Side-chain substitutions in a minibinder against LolA

An arginine, set on a strand near a group of isoleucines, was the most distinctive residue of this site on the outer membrane lipoprotein carrier protein LolA from Bacteroidota. All structures and binding effects described here came from computer prediction, not laboratory measurement.

Target sequence: MKKSRRMKSTLSLFLLLFISTGLFAQTGQVDKKAKEILDGVSAKYKSFKSLKAHFTISVENPKDKKKDVQKGSISLKGSSYKLEIAGQDVISDGKTRWTFLKDANEIQIDNLKVDENSITPTNVFTLYEKGWNSKFTGEIKKGNISYQLIELVPIDPKSKNIFKVKLTINKLDKFIASAQIFDKNGSIQTITVETFSPNTVNDDTVFSFNAGKYPGAEVIDLR

Starting minibinder, 65 residues: EEPPTFEKMPEIMEKYYEARKKGDGEELKKAKKEYISYLSRFLDYYSGSFEFFYRIIFYLPLLLQ

Structure prediction before any mutation:
């Protein structure tokens, strides 16, 4: 009859082990190599006052394999940016956004709605810190240049229209050479950085909207 | 109410731009109101996406026509 109390004790031990196993299963796995690489990228970006980049965007629809290619440029300083792409000029000071559509001669004004789930030109280098799982997937060499490959996947798949981002990072200079954005609708956008010029945007008026530059433009104020 | 879509946003834009070319009247006022309302909802709905990518996707069909 002494064994009935031991059976109760062994049941309690199994419950403790089950709880402990469940806690380990709930802890995410941090890819230390990916974090190290991305911390280096982020530190590099934070080290300069401004930057300008020229890039190519390719948009591919997997269904019909059509590929639309556009060239653009971006200027960044602090929270401010200017984006020139596809017949558009987009200016932001970190709060307000002005979009000029050249073919329509139209200026759209809206508030920049940034939260922890937003991906912007000014936060792209730090987005891995929250809401994304990162994974180092390998290294490739093209000519004399080594590239490190990183995948970013949303922790909450329902929170975003994008299910994956692939980054190609120049190992030596720590700059993002290209990004692929995988939309849930099946579209793939590829950004390739053609030139990258740190600390070259010194004229703050680049980030200022000037209505005199756009005579006769229709203004759509969405604020 | 139905969420805004990439398929409908260009249709709303085209209707407004056509009314703007005609240059006046109640048609322009109605089309402008519809455009502003839909565009505001569209930008709010997609604000969590990569910003310059949804700008490209949003306008790309109109720019390539």
């Amino acid at each position: 009859m002494k064994k009935s109390r031991r059976m109760k004790s062994t049941l309690s031990l199994f419950l403790l082990l089950f709880i402990s196993t469940g806690l380990f299963a709930q802890t995410g796995q941090v890819d230390k190599k990916a974090k190290e690489i991305l911390d280096g990228v982020s530190a590099k970006y934070k080290s300069f006052k401004s930057l300008k980049a020229h890039f190519t965007i390719s948009v591919e629809n997997p269904k019909d394999k059509k590929k639309d290619v556009q060239k653009g440029s971006i200027s960044l300083k602090g929270s401010s940016y200017k984006l020139e792409i596809a017949g558009q000029d987009v200016i932001s000071d970190g709060k307000t956004r002005w979009t000029f559509l050249k073919d329509a001669n139209e200026i759209q004004i809206d508030n920049l709605k940034v939260d922890e789930n937003s991906i912007t030109p000014t936060n792209v280098f730090t987005l891995y810190e929250k809401g994304w799982n990162s994974k180092f997937t390998g290294e490739i060499k093209k000519g004399n240049i080594s590239y490190q490959l990183i995948e970013l996947v949303p922790i909450d798949p329902k929170s975003k229209n994008i299910f994956k981002v692939k980054l190609t990072i120049n190992k030596l200079d720590k700059f993002i050479a290209s990004a692929q954005i995988f939309d849930k609708n099946g579209s793939i956008q590829t950004i390739t950085v053609e030139t990258f010029s740190p600390n070259t945007v010194n004229d703050d008026t680049v980030f200022s909207f000037n209505a005199g530059k756009y005579p006769g433009a229709e203004v759509i104020d969405l604020r | 109410e139905e969420p805004p879509t990439f398929e409908k946003m260009p249709e709303i834009m085209e209707k407004y731009y056509e009314a703007r070319k005609k240059g006046d009247g109640e048609e322009l006022k109605k089309a402008k109101k519809e455009y502003i309302s839909y565009l505001s909802r569209f930008l709010d709905y997609y604000s969590g996406s990569f910003e310059f990518f949804y700008r490209i996707i949003f306008y790309l069909p109109l720019l390539l026509q």

Helices 1 and 2 of the binder met target E106, Q108, E218 and I220, while helix 3 lay against target R97 and the isoleucines. Each mutant was made from the best design so far, called the template. Residues belong to the binder unless marked as the target's.

F50W with E51D, in helix 3, was predicted to be indistinguishable from the template. The pose shifted, the larger ring traded target I162 for I181, and the shorter acid left its salt bridge with target R97 to approach the like-charged target D183.

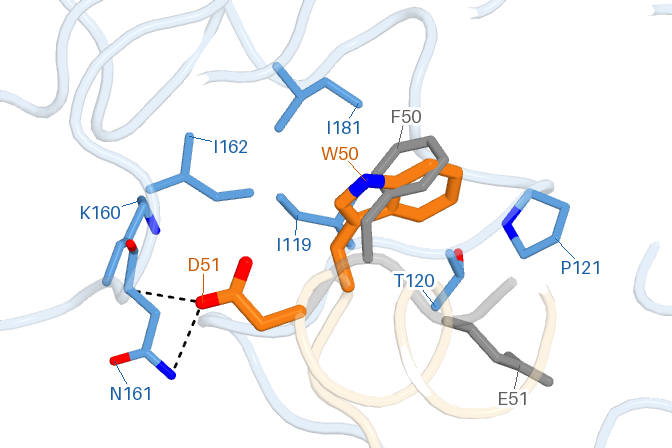
F50W and E51D with target I119, I162 and I181; old side chains are gray, new ones orange and target residues blue. Here and below, any dashes link polar atoms that lie close in one sampled model; a bond that most other predictions lack is treated as absent in the text.

L60V, in helix 3, left predicted binding just as tight. Leucine had only grazed target D68 and Q70; valine met target L101 in a shifted pose, without evident benefit.

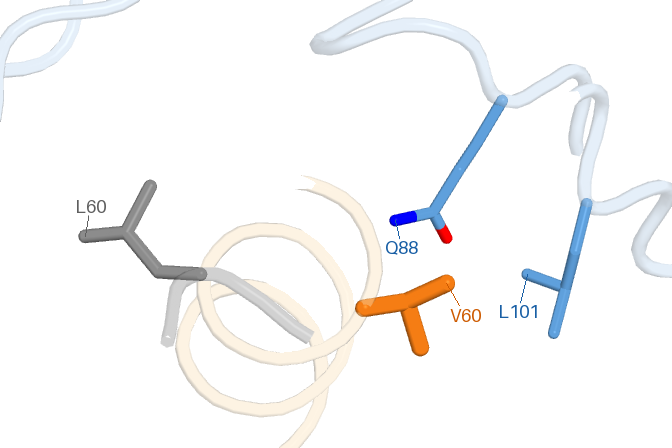
L60V with target Q88 and L101, the old binder overlaid on the new pose.

Versus the template, R55Q in helix 3 was predicted to bind far worse. Despite lying near positive target R97, arginine had hydrogen-bonded to target T99 and Q108. Its reach may have mattered, but the mutant could not be placed reliably.

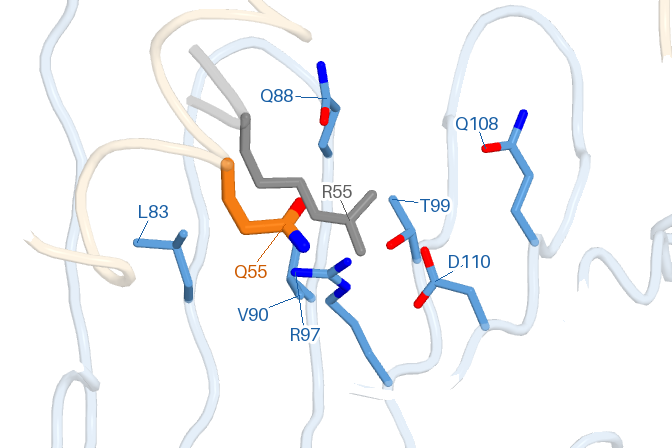
R55Q with target R97, T99 and Q108.

What I56R with L60V did to modelled binding was strengthen it, making this the template. I56 had rested on target I85; in a shifted pose, arginine reached target T99 and hydrogen-bonded to target Q108 and, through its backbone, Q88. V60 made no lasting contact and had been neutral alone, so the long, polar arginine probably drove the gain.

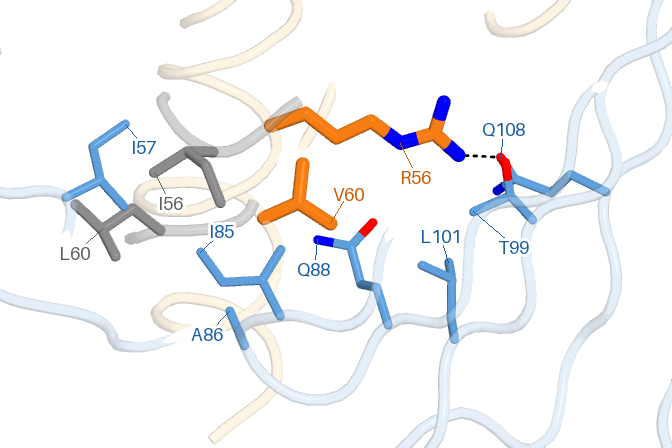
I56R and L60V with target I85, Q88, T99 and Q108.

Y35R, in helix 2, sharply lowered predicted affinity. Tyrosine had hydrogen-bonded to target E106 and Q108 and lain against target I220. Arginine offered only a salt bridge to target E106, which Y17 and R20 lost as a partner, suggesting a disrupted network.

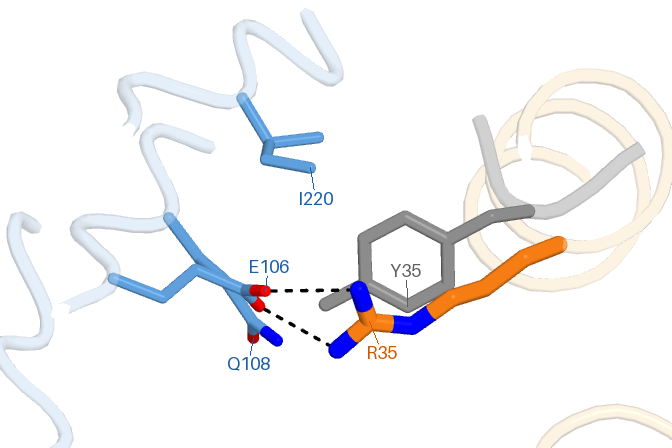
Y35R with target E106, Q108 and I220.

F58Y, in helix 3, was computed to bind much like the template. Phenylalanine had covered target I57 to V59 and D68 to Q70, whereas tyrosine found no stable contact as the pose moved. The contacts did not explain this tolerance.

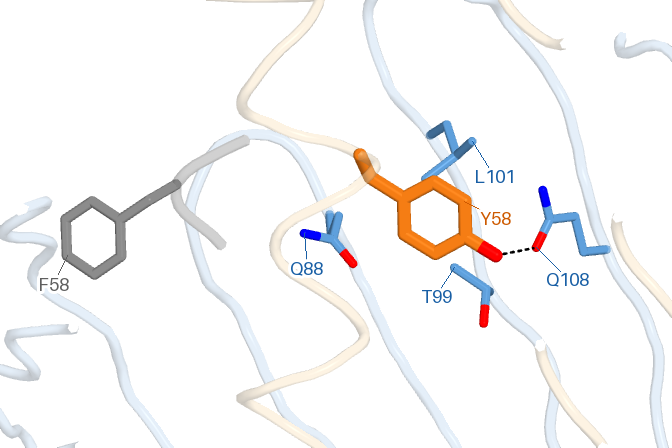
F58Y with target Q88, T99 and L101, the old binder overlaid on the new pose.

S49I, in the loop before helix 3, left predicted binding less tight. Serine had brushed target I119. Isoleucine formed a backbone hydrogen bond there, but G48 lost its own and the pose shifted, perhaps because a branched side chain constrained the loop.

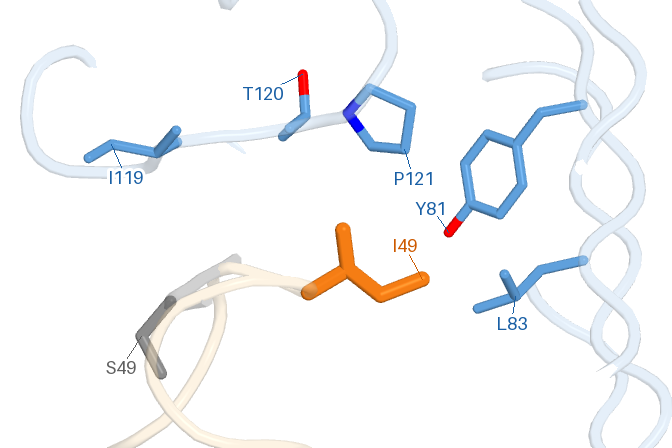
S49I with target I119 and P121, the old binder overlaid on the new pose.

Versus the template, L64F was predicted to bind better, and it was carried forward. At the end of helix 3, leucine had scarcely reached target A104. The broader ring lay against target D103 and A104, plausibly covering unused surface.

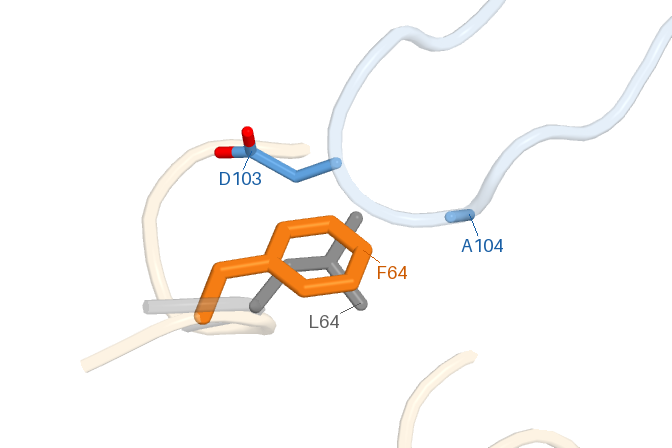
L64F with target D103 and A104.

F58W left modelled binding as it was. In this template phenylalanine touched target V59; tryptophan added target I57 and Q70, but Y54 lost its packing against target Q189, possibly offsetting the gain.

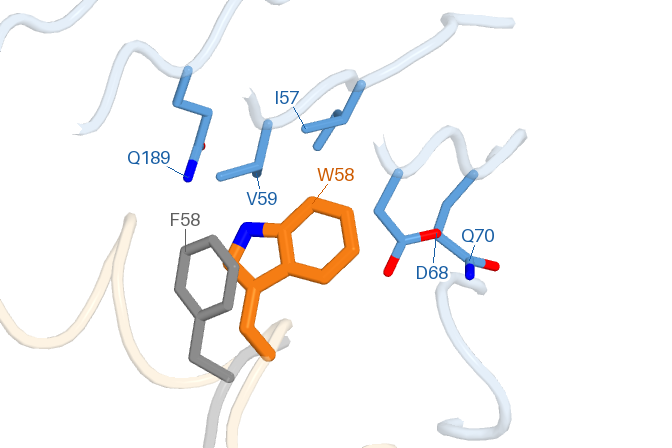
F58W with target I57, V59 and Q70.

The loop substitution S47Q kept expected affinity about the same. Serine's hydrogen bond to target R97 gave way, in a shifted pose, to one with the target K113 backbone and contact with target L112, apparently an even trade.

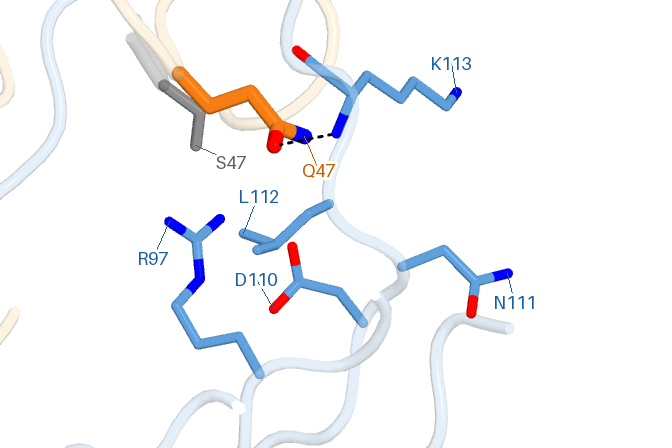
S47Q with target R97, L112 and K113.

Y35R with Y54M was predicted to be far looser than the template. R35 again took the salt bridge to target E106 from R20. In helix 3, methionine retained contact with target Q189 but lacked tyrosine's hydrogen bond to target D183. Judging by its earlier result, Y35R could have sufficed for the loss.

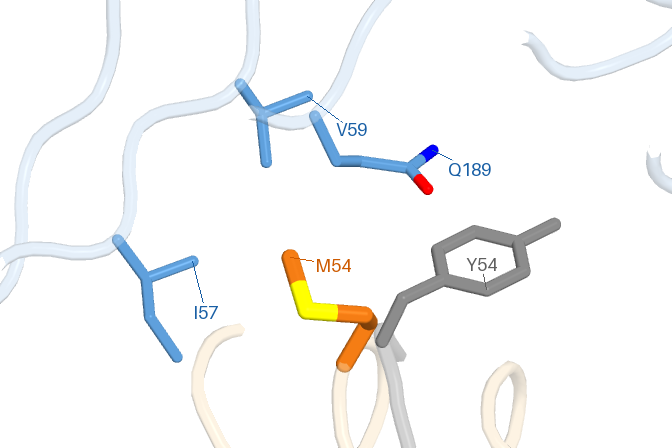
Y54M with target V59 and Q189, the old binder overlaid on the new pose.

F50W with F53H left predicted binding tighter, and the pair entered the template. F50 had touched target I162 and I181; tryptophan added target I57, I119 and I191 and hydrogen-bonded to target Q189. Histidine replaced an unengaged phenylalanine and bonded to the target I119 backbone. Rings bearing a polar nitrogen seemed to suit this mixed surface, though neither substitution was tested alone.

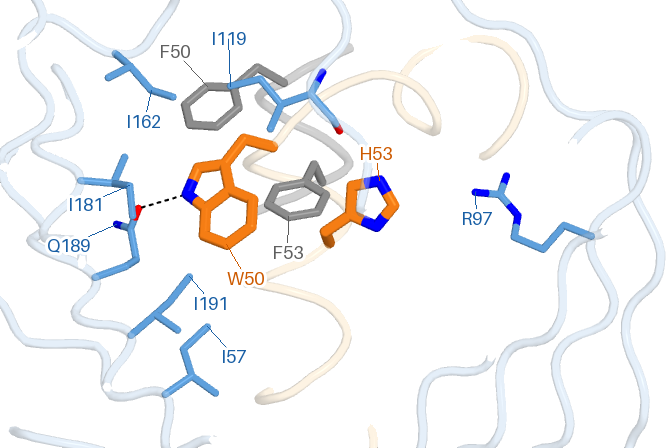
F50W and F53H with target I119, I162, Q189 and I191.

Versus the template, Y54H with F58Y was computed to bind worse. Y54 had hydrogen-bonded to target D183, N185 and S187; the shorter histidine kept only the first, adding a backbone bond to target Q189. Position 58 went from spanning two strands to touching only target V59. Either loss could have been responsible.

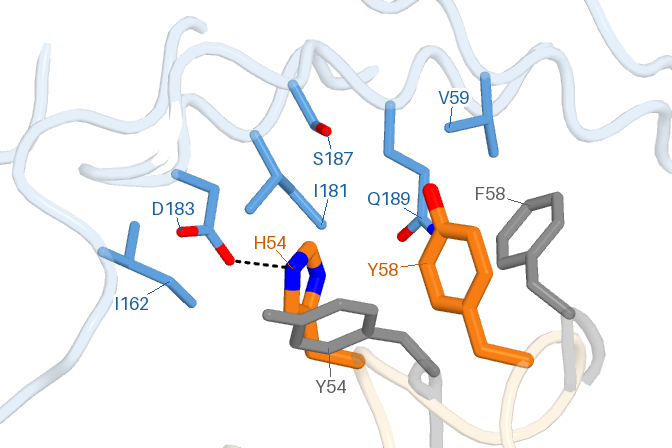
Y54H and F58Y with target V59, D183 and S187, the old binder overlaid on the new pose.

What E51D with F58Y did to predicted binding was weaken it greatly. The acid stayed near target D183 and gained a hydrogen bond to target Q189, while W50 lost its own. Y58 retained only target V59 and D68. Both substitutions had appeared in neutral mutants, so their cost probably depended on the pairing or the newer template.

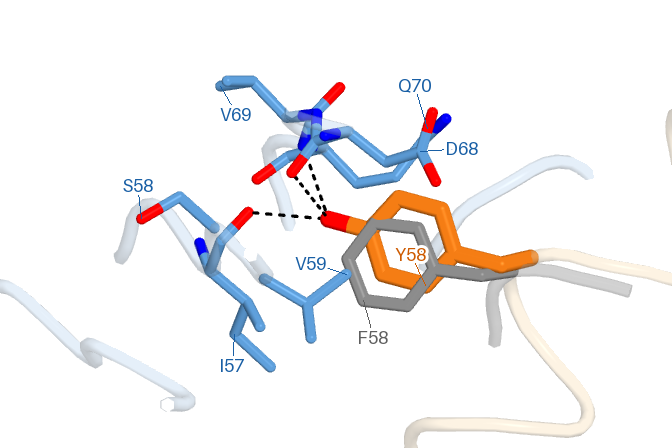
F58Y with target V59, D68 and Q70.

L39M with L43F, in helix 2, kept computed affinity about level. Methionine held target L222 but released target Q108, while phenylalanine kept target D110 and reached both of those residues. Packing seemed merely redistributed.

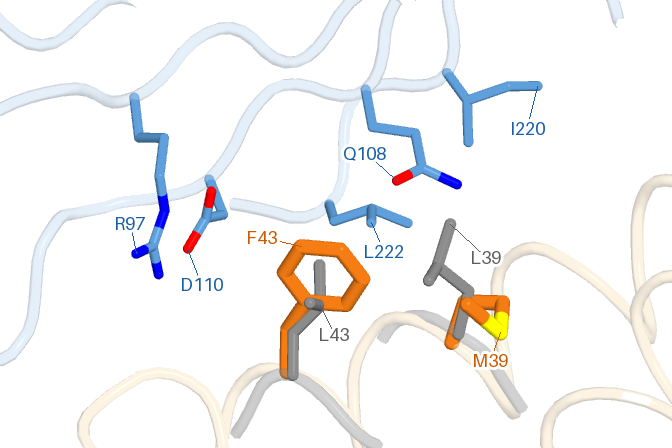
L39M and L43F with target Q108, D110 and L222.

K32L with L39A, also in helix 2, was predicted to be much looser than the template. The pair removed the charge that had met target E218 and the bulk that had touched target Q108 and L222. No dependable pose emerged, and the blame could not be divided.

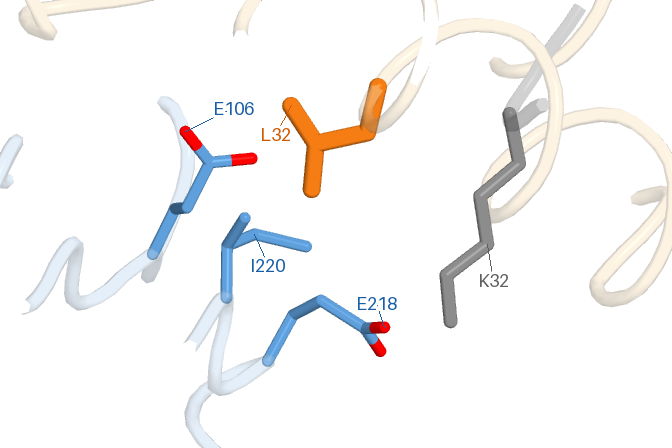
K32L with target E106, E218 and I220, the mutant overlaid on the earlier pose.

R56V with F64L left modelled binding far less tight. The pose shifted, and position 56 exchanged its backbone bond to target Q88 for packing against target I57 and V59. Position 64 left target D103 and A104 and merely skimmed target Q70. Undoing two earlier gains probably unseated helix 3.

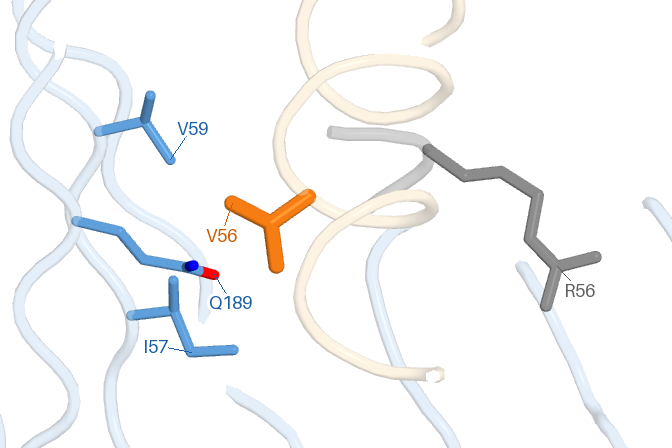
R56V with target I57, V59 and Q189, the old binder overlaid on the new pose.

Versus the template, I36L with S47D was predicted to bind far worse. Leucine preserved the helix 2 contact with target I220, while aspartate turned the hydrogen bond to target R97 into a salt bridge and bonded to the target K113 backbone. These contacts did not explain the drop, but losses elsewhere might have: W50 parted from target I57, and Y54 from target S187.

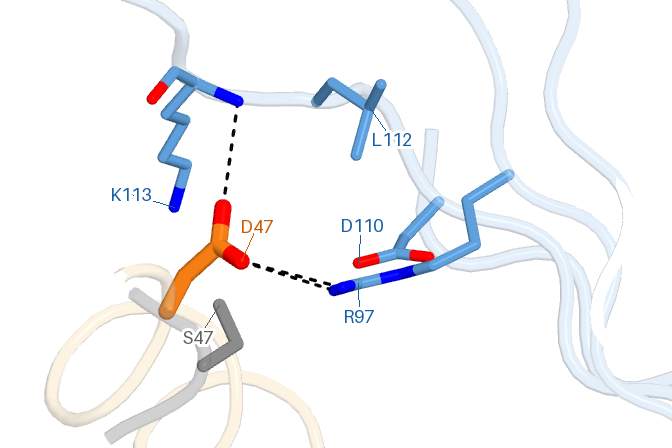
S47D with target R97, L112 and K113.

The best design overall carried F50W, F53H, I56R, L60V and L64F. It had a confidently modelled interface and was predicted to bind far better than the start.

Final sequence: EEPPTFEKMPEIMEKYYEARKKGDGEELKKAKKEYISYLSRFLDYYSGSWEFHYRRIFYVPLLFQ

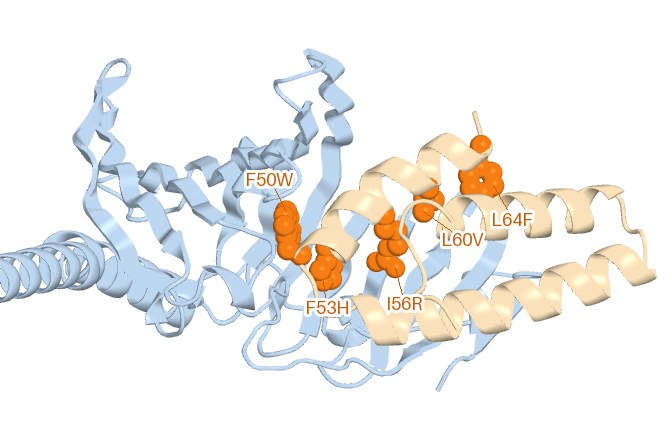
The final complex, with the target pale blue, the binder pale orange and side chains that differ from the start as orange spheres.

The predictions favored an aromatic helix 3: W50 among the target's isoleucines, paired with H53 at the target I119 backbone; Y54 reaching target D183, N185 and S187; F58, or tryptophan, over target V59; and F64 against target D103 and A104. They also favored arginine at 55 and 56, although the final contacts did not explain R55. On helix 2, they favored Y35 at target E106 and Q108 and, on joint evidence, a positive K32 facing target E218 with a sizeable hydrophobic residue at 39.

They disfavored arginine at 35, glutamine at 55 and isoleucine at 49, along with the tested pairs that replaced Y54 or put aspartate at 47, and those that brought tyrosine to 58 once W50 and H53 were present. A new salt bridge to target E106 or R97 did not secure better predicted binding when neighboring contacts were lost.